Scientist: The target is Cyclophilin TM1367-like domain-containing protein: MKIRIKFPIGSIEGELNDSDTAKAIYESLPIKARANTWGKEIYFGIPVFKDEENAEAIVNLGDIGYWPPGHALCLFFGPTPVSKGNEIRPASPVNIVGKFNVDLNLLEKVTDGMDITIEKA

The starting antibody Fv, numbered sequentially along each chain, is: VH: QVQLVQSGAEVKKPGSSVKVSCKASGGLFSEISIHWVRQAPGQGLEWMGEIDGFYGRTDYNQRFKGRVTITADESTSTAYMELSSLRSEDTAVYYCARRLNYKYSKYLDIWGQGTLVTVSS VL: DIVMTQTPLSLSVTPGQPASISCRSSQSPDEYDPNPNYHWYLQKPGQSPQLLIYEVSNRASGVPDRFSGSGSGTDFTLKISRVEAEDVGVYYCMQSMQAPYTFGQGTKLEIK

Predicted complex (target, then binder):
């Protein structure tokens, strides 16, 4: 399920997987939100309410996660403040719902409160 | 346990620069962001910018665009704020304050003692 | 920039009586934002600001339970159930949802 992640400063392409959480996210698109930054993670609340679904405590570069405690979509593009070494560690386990094409030049310029739109591509 | 200790008061002429230091002790510098907030005499609080102790990433209030530079030295756990092209209206107390970067919430829990900068002819 | 508007700008309170300070944000938070970044600070005379309340309603470490925060949407309130002499100072609300982070104008609390 292809998606586009849009910022005022550029856009990136992604793809949601076939998990139940990912299907629920796709059906709620388009989503408009404002960015929260946390290390090399961008996250924002979404209208999707799911429990853990094969949640991972360590994720990979370019993973799209769903964080159940915050009902949030997460874009991982590097280590977080709780990462050890070069691992990418969420604050708590996240459902992996897809992947996106990492554009570090764009993602490292995202600030708190920046507009985000997620849409079907 | 964490303390922020700032450099002493300064008197400056218009058109010059000032560099205020903020030494963090009692914790890991990589676990904090240092924010700079100023207060003109009898006035409220004005956020100037921040630096992340782990990534070194800065963010500035556009009101100070081109005049403020925030840096850090991880080896000494010290952040610096430099304000250039000083004017009389830059007379203020300059505070540093910390945010724990491993928390999602962005509140300033520990503040330095403040540094009075007086700009006069 | 998000404008934070406090009311009142000053108040004079008899010791033992309640006090209430309101703060209004010029921009609503996102409907599903997991972290409502609205905070309250106290600056006592001659001191640096200190954190009182974070995320609308959570008391910072060491803050007495006579202080409470509440609110939703754009409207937030700090309450002191029984004002004491050491509560004198200027109270600031702050938003850190959007850069630049901004403070209210301040509310000066005095004992009469």
């Amino acid at each position: 399920m292809k998606i586009r992640i849009k910022f005022p400063i550029g856009s990136i392409e992604g793809e949601l997987n076939d998990s139940d959480t990912a299907k629920a996210i796709y059906e709620s698109l388009p989503i408009k939100a404002r960015a929260n930054t946390w290390g090399k993670e961008i996250y924002f609340g979404i209208p999707v309410f799911k429990d853990e679904e094969n949640a991972e405590a360590i994720v990979n570069l370019g993973d799209i996660g769903y964080w159940p405690p915050g009902h949030a979509l997460c874009l991982f593009f590097g280590p977080t403040p709780v990462s050890k070494g070069n691992e990418i560690r969420p604050a708590s386990p996240v459902n992996i719902v897809g992947k996106f094409n990492v554009d570090l030049n764009l993602l490292e310029k995202v600030t708190d409160g920046m507009d985000i739109t997620i849409e079907k591509a | 346990q964490v303390q922020l200790v700032q450099s002493g008061a300064e008197v400056k002429k218009p058109g010059s620069s000032v560099k205020v230091s903020c030494k963090a002790s009692g914790g890991l510098f990589s676990e904090i962001s240092i924010h700079w907030v100023r207060q003109a005499p009898g006035q409220g609080l004005e956020w100037m910018g921040e630096i992340d102790g782990f990534y070194g990433r800065t963010d500035y209030n556009q009101r100070f665009k081109g005049r403020v530079t925030i840096t850090a030295d991880e080896s000494t756990s010290t952040a610096y704020m430099e304000l250039s092209s000083l004017r009389s209206e830059d007379t203020a107390v300059y505070y540093c304050a910390r945010r724990l970067n491993y928390k999602y919430s962005k509140y300033l829990d520990i503040w330095g003692q403040g540094t009075l900068v007086t700009v006069s002819s | 920039d998000i404008v934070m508007t406090q009311t009142p700008l000053s108040l004079s309170v008899t010791p033992g009586q309640p006090a209430s300070i309101s703060c209004r944000s010029s921009q609503s938070p996102d409907e599903y934002d997991p972290n409502p970044n609205y905070h309250w600070y106290l600056q006592k005379p001659g001191q640096s600001p200190q954190l009182l309340i974070y995320e609308v309603s959570n008391r910072a470490s060491g803050v007495p339970d006579r202080f409470s925060g509440s609110g939703s949407g754009t409207d937030f309130t700090l309450k002191i159930s029984r004002v004491e002499a050491e509560d004198v100072g200027v109270y600031y609300c702050m938003q850190s949802m959007q850069a630049p982070y901004t403070f209210g104008q301040g509310t000066k609390l005095e004992i009469k």

Colleague: All structures and binding effects here are a model's predictions, with nothing measured in an assay.

Scientist: The first step is heavy D59T + light S28D + light Y32N. Heavy Asp59 grazes target Thr111, the light Ser28 backbone hydrogen-bonds to target Arg34, and light Tyr32 lies against target Gly45, Ile46, Pro47 and Phe49. What happens?

Colleague: The model finds binding about as likely, so the start remains the current lead. The first two positions keep their contacts, while light Asn32 reaches only target Gly45 and Ile46. Light Asp30 loses its packing and salt bridge with target Arg34, but light Asn35 gains a hydrogen bond to target Asn36, perhaps compensating.

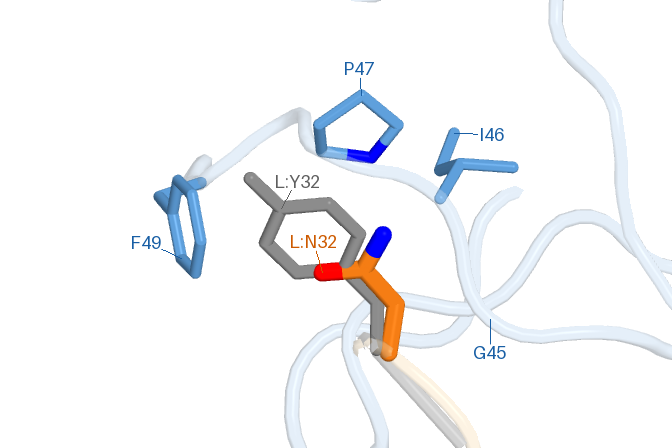
Light Y32N beside target Gly45, Ile46, Pro47 and Phe49, with the old side chain gray, the new one orange and the target's residues blue. Dashes in these pictures mark polar contacts in a single prediction; the description keeps to bonds found in a majority of the models.

Scientist: What about light Y32M alone, on that same patch?

Colleague: That variant is less likely to bind, by the model, and has no reliable pose. Flexible methionine may fit the patch poorly, though the asparagine variant suggests a ring isn't always required.

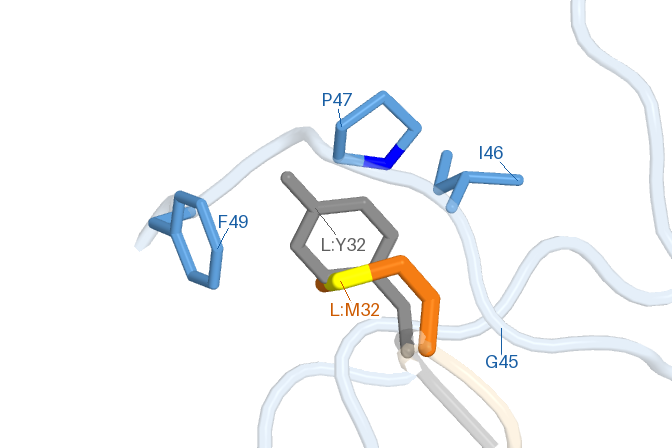
Light Y32M with target Gly45, Ile46, Pro47 and Phe49.

Scientist: Next is heavy K106I + light M97L + light Y101T. Heavy Lys106 hydrogen-bonds to target Thr37 and forms a salt bridge with target Asp112, which light Tyr101 also hydrogen-bonds. Light Met97 pairs backbones with target Gly113.

Colleague: Binding becomes far less likely in the model, with no trustworthy placement. Removing both side-chain partners of target Asp112 is a plausible cause, but no single swap can be blamed.

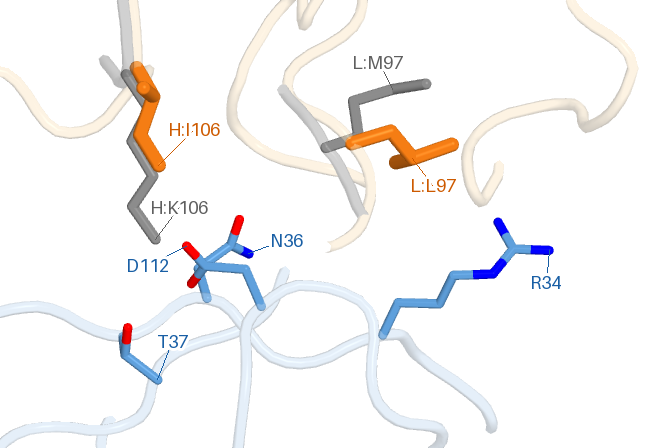
Heavy K106I + light M97L near target Arg34, Asn36, Thr37 and Asp112.

Scientist: Heavy Tyr104, in CDR-H3, nestles among target Trp38, Tyr43, Trp67 and Ala91. How does Y104D fare?

Colleague: The model rates it far less likely to bind and cannot settle on a pose. This lone swap shows the position matters to the prediction. Aspartate probably leaves the aromatic pocket underfilled and brings a charge that is costly to bury.

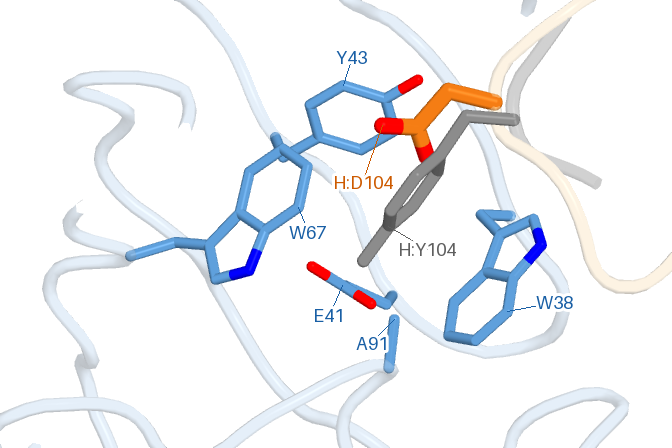
Heavy Y104D, laid onto the earlier pose, among target Trp38, Tyr43, Trp67 and Ala91.

Scientist: And heavy R57I + heavy Y104G + light Y32R? Both tyrosines sit as described, and heavy Arg57 hydrogen-bonds to the backbone of target Val110.

Colleague: By the model, this is far less likely to bind, and its contacts are uncertain. Glycine would leave the aromatic pocket empty, although the other swaps may contribute.

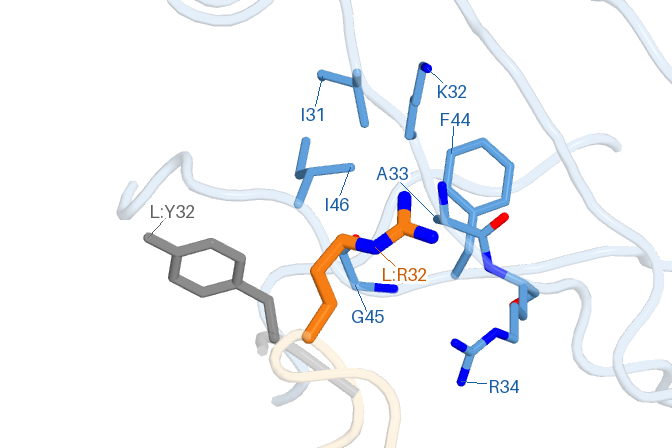
Light Y32R, laid onto the earlier pose, near target Arg34, Phe44, Gly45 and Ile46.

Scientist: Heavy Y104F + light Y32W + light M97L changes the residues at the aromatic pocket, the target Ile46 patch and target Gly113, respectively. What comes of that?

Colleague: The predicted chance of binding falls steeply, leaving no dependable pose. Keeping rings at both tyrosine positions isn't enough here. The lost hydroxyls or tryptophan's bulk could matter, but the effects can't be separated.

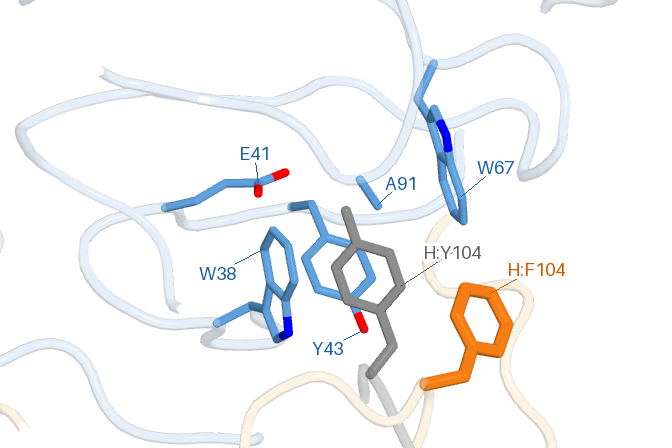
Heavy Y104F, laid onto the earlier pose, with target Trp38, Glu41, Tyr43 and Trp67.

Scientist: Light Pro29, in CDR-L1, only brushes target Arg34. What does P29Y do?

Colleague: It makes the antibody less likely to bind, by the model. The pose is uncertain, and contacts don't explain the drop. Proline may shape the loop so its neighbors can reach target Arg34.

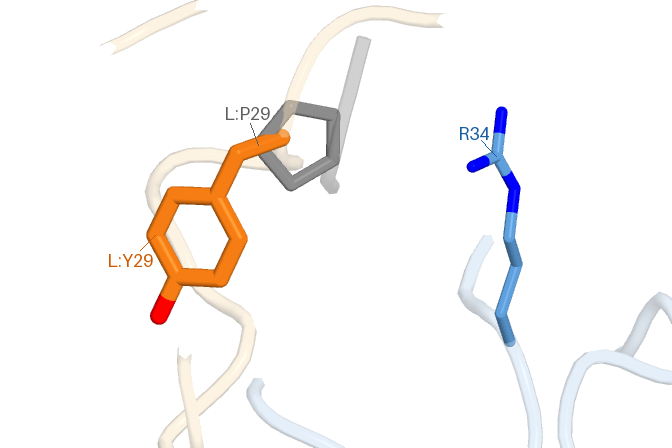
Light P29Y next to target Arg34.

Scientist: Take heavy Y104I + heavy K106Y + light D30Q. The heavy residues occupy the pocket and hold target Thr37 and Asp112. Light Asp30 rests on target Ala33 and Arg34, bonding to the arginine's backbone and pairing with its charge.

Colleague: Binding is predicted to be far less likely, and no clear pose emerges. Giving up the pocket's ring along with the charge pairs probably costs too much, though each swap's share is unknown.

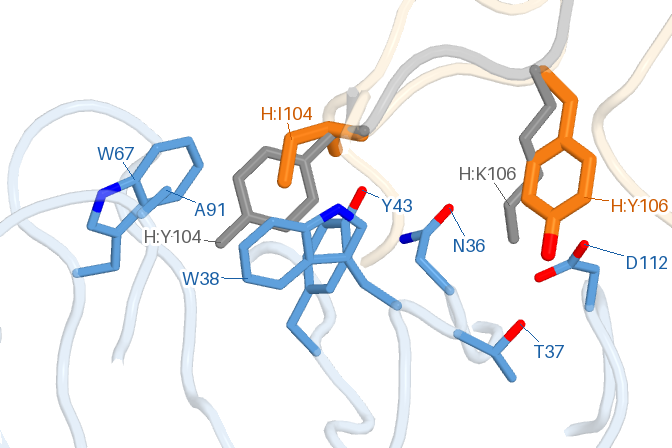
Heavy Y104I + heavy K106Y, laid onto the earlier pose, with target Thr37, Trp38, Tyr43, Trp67 and Asp112.

Scientist: Light Ala99, in CDR-L3, makes a backbone-to-backbone hydrogen bond with target Asp112. What does A99I do?

Colleague: It is far more likely to bind, by the model, and becomes the current lead. Light Ile99 keeps that bond and now packs against target Thr111, while heavy Tyr55 gains a hydrogen bond to the backbone of target Thr80. The larger side chain probably covers surface that alanine cannot reach.

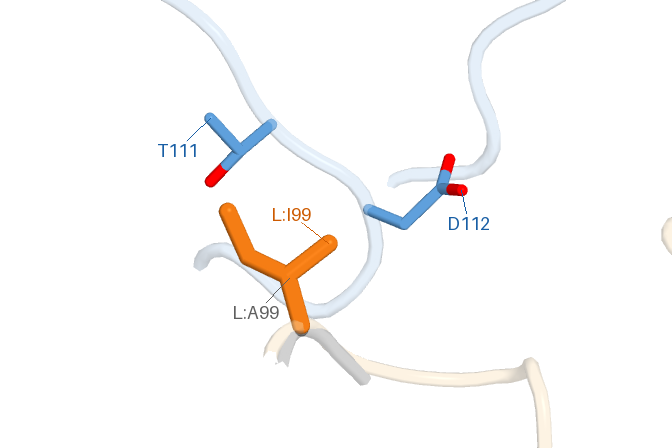
Light A99I beside target Thr111 and Asp112.

Scientist: On that background, heavy Tyr102 has only glancing contact with target Trp38, Pro81 and Val82. How about Y102F?

Colleague: The model makes it less likely to bind than the current lead. Phenylalanine skims the same residues, so the contacts offer no explanation. Perhaps this lightly packed position prefers a polar tip.

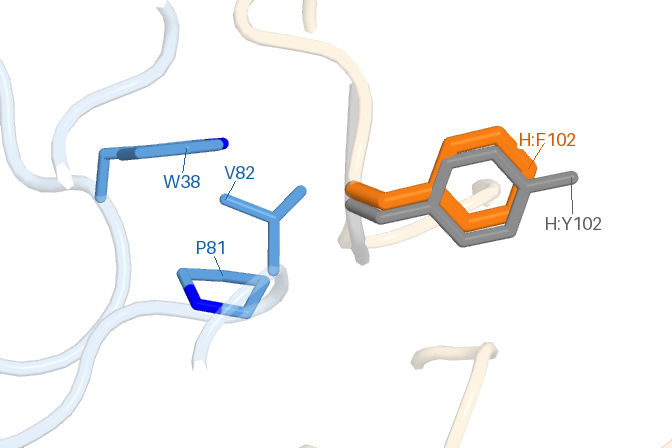
Heavy Y102F near target Trp38, Pro81 and Val82.

Scientist: Now light D30W + P34H + I99Q. Light Asp30 holds target Arg34, light Pro34 leans on target Tyr43 and Gly70, and light Ile99 covers target Thr111.

Colleague: This one is more likely to bind, the model says, and is carried forward. Light Trp30 trades the salt bridge for packing on target Lys32 and Ala33 and a hydrogen bond to the target Gly45 backbone. Light His34 touches target Gly70 and hydrogen-bonds to target His71, while light Gln99 keeps isoleucine's contacts. Light Asp33 gains hydrogen bonds to target Asn36 and Gly45, and light Asn35 loses its bond to target Tyr43. Either the reorganized CDR-L1 contacts or the glutamine could be responsible.

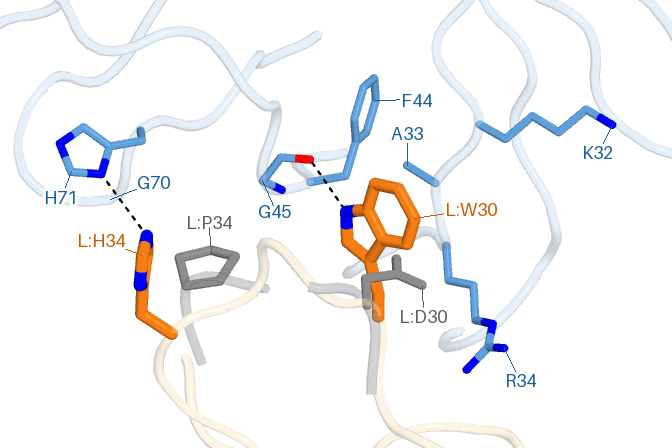
Light D30W + P34H with target Lys32, Ala33, Arg34, Gly45, Gly70 and His71.

Scientist: What of heavy Y55D + light H34P + light Q99I? The light residues sit as just described. Heavy Tyr55 lies over target Gly39, Lys40 and Pro79, hydrogen-bonding to the target backbone at Pro79 and Thr80.

Colleague: Its modelled chance of binding is about level, so the current lead stays. Heavy Asp55 forms a salt bridge with target Lys40, and heavy Phe54 now covers target Gly39, Pro79 and Thr80, possibly standing in for the lost ring. Light Pro34 and Ile99 resume their earlier contacts. Hydrogen bonds from heavy Arg57 to target Glu108 and from the heavy Tyr102 backbone to target Trp38 disappear.

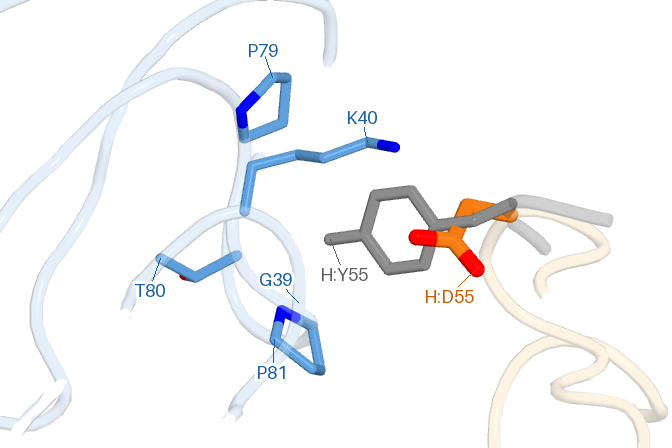
Heavy Y55D beside target Gly39, Lys40, Pro79 and Thr80.

Scientist: Then heavy R57N + light Y32F + light Y101R? Heavy Arg57 bonds to the target backbone at Glu108 and Val110, light Tyr32 covers the target Ile46 patch, and light Tyr101 bonds to target Asp112.

Colleague: Far less likely to bind, by the model, with no credible pose. Asparagine may be too short to replace arginine, and a positive charge near target Asp112 doesn't rescue this combination. None of the swaps is isolated.

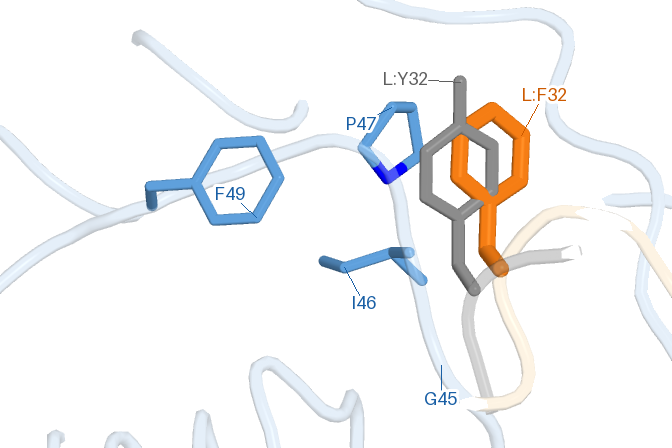
Light Y32F with target Gly45, Ile46, Pro47 and Phe49.

Scientist: Consider heavy R57Y + D59I + K103Y. Heavy Arg57 has those backbone bonds, while heavy Asp59 and Lys103 just graze target Thr111 and Trp38, respectively.

Colleague: The model judges binding far less likely and leaves the placement unresolved. Losing arginine's hydrogen bonds or crowding the pocket with another ring could explain it, though both are guesses.

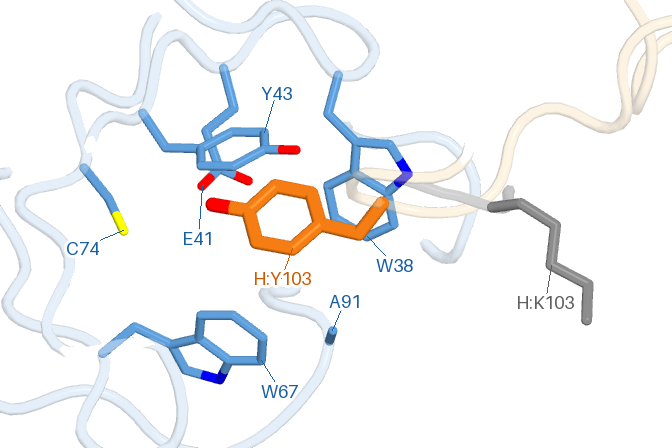
Heavy K103Y, laid onto the earlier pose, near target Trp38, Glu41, Tyr43 and Trp67.

Scientist: What about light H34P alone, replacing the histidine that meets target Gly70 and His71?

Colleague: Predicted binding is about as likely as before, and the current lead is kept. Proline packs against target Tyr43 and Gly70, light Trp30 picks up target Arg34, and light Asp33 loses its bonds to target Asn36 and Gly45. Packing seems to offset the lost hydrogen bonds.

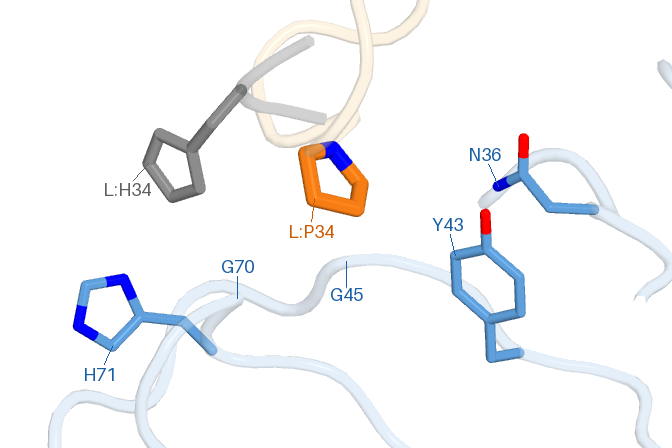
Light H34P among target Asn36, Tyr43, Gly45, Gly70 and His71.

Scientist: And heavy Y102E + light W30D + light H34P? The heavy Tyr102 backbone bonds to target Trp38, light Trp30 meets target Lys32, Ala33 and Gly45, and light His34 meets target Gly70 and His71.

Colleague: Binding is more likely, by the model, making this the current lead. Heavy Glu102 keeps the backbone bond, light Asp30 regains its salt bridge with target Arg34, and light Pro34 and Asn35 engage target Tyr43. Heavy Asn101 packs against target Pro81, while light Asp33 loses its hydrogen bonds and heavy Tyr55 loses its bond to target Thr80. Since H34P alone changes little, the gain probably involves the other swaps. Glutamate would fit a polar preference at heavy 102, but it is never tested alone.

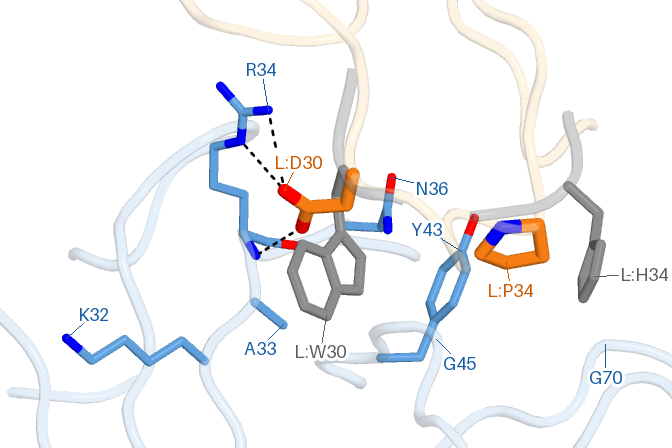
Light W30D + H34P with target Lys32, Ala33, Arg34, Tyr43 and Gly70.

Scientist: Which design ranks highest overall?

Colleague: That one, which the model finds far more likely to bind than the start. Its net swaps are heavy Y102E + light A99Q, and its sequence is: VH: QVQLVQSGAEVKKPGSSVKVSCKASGGLFSEISIHWVRQAPGQGLEWMGEIDGFYGRTDYNQRFKGRVTITADESTSTAYMELSSLRSEDTAVYYCARRLNEKYSKYLDIWGQGTLVTVSS VL: DIVMTQTPLSLSVTPGQPASISCRSSQSPDEYDPNPNYHWYLQKPGQSPQLLIYEVSNRASGVPDRFSGSGSGTDFTLKISRVEAEDVGVYYCMQSMQQPYTFGQGTKLEIK

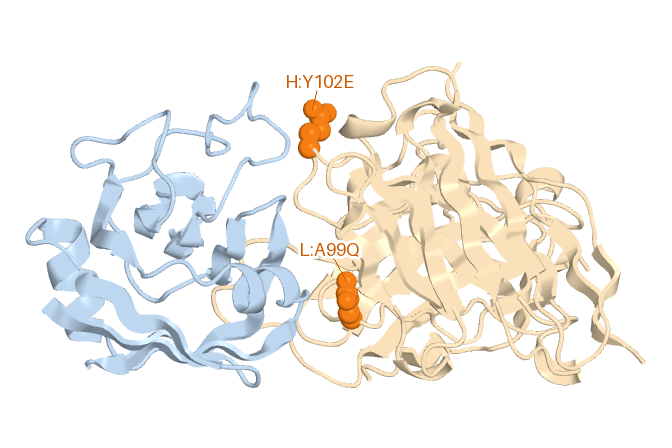
The whole final complex, with the target pale blue, the binder pale orange and the side chains that differ from the start as orange spheres.

Scientist: So what does this target want from a binder?

Colleague: The predictions favor tyrosine at heavy 104, in the pocket of target Trp38, Tyr43 and Trp67, and a side chain at light 99 long enough to cover target Thr111, either isoleucine or glutamine. They also favor keeping light Pro29, light Tyr32 and a polar residue at heavy 102.

With support only from combined swaps, they favor heavy Lys106 and light Tyr101 around target Asp112, and heavy Arg57 donating hydrogen bonds to the target backbone. Light Asp30 complements target Arg34, though tryptophan is accommodated there, and light 34 accepts proline or histidine.

By the model, the swaps to avoid are aspartate at heavy 104, phenylalanine at heavy 102, tyrosine at light 29 and methionine at light 32, along with combinations that strip the partners from target Asp112.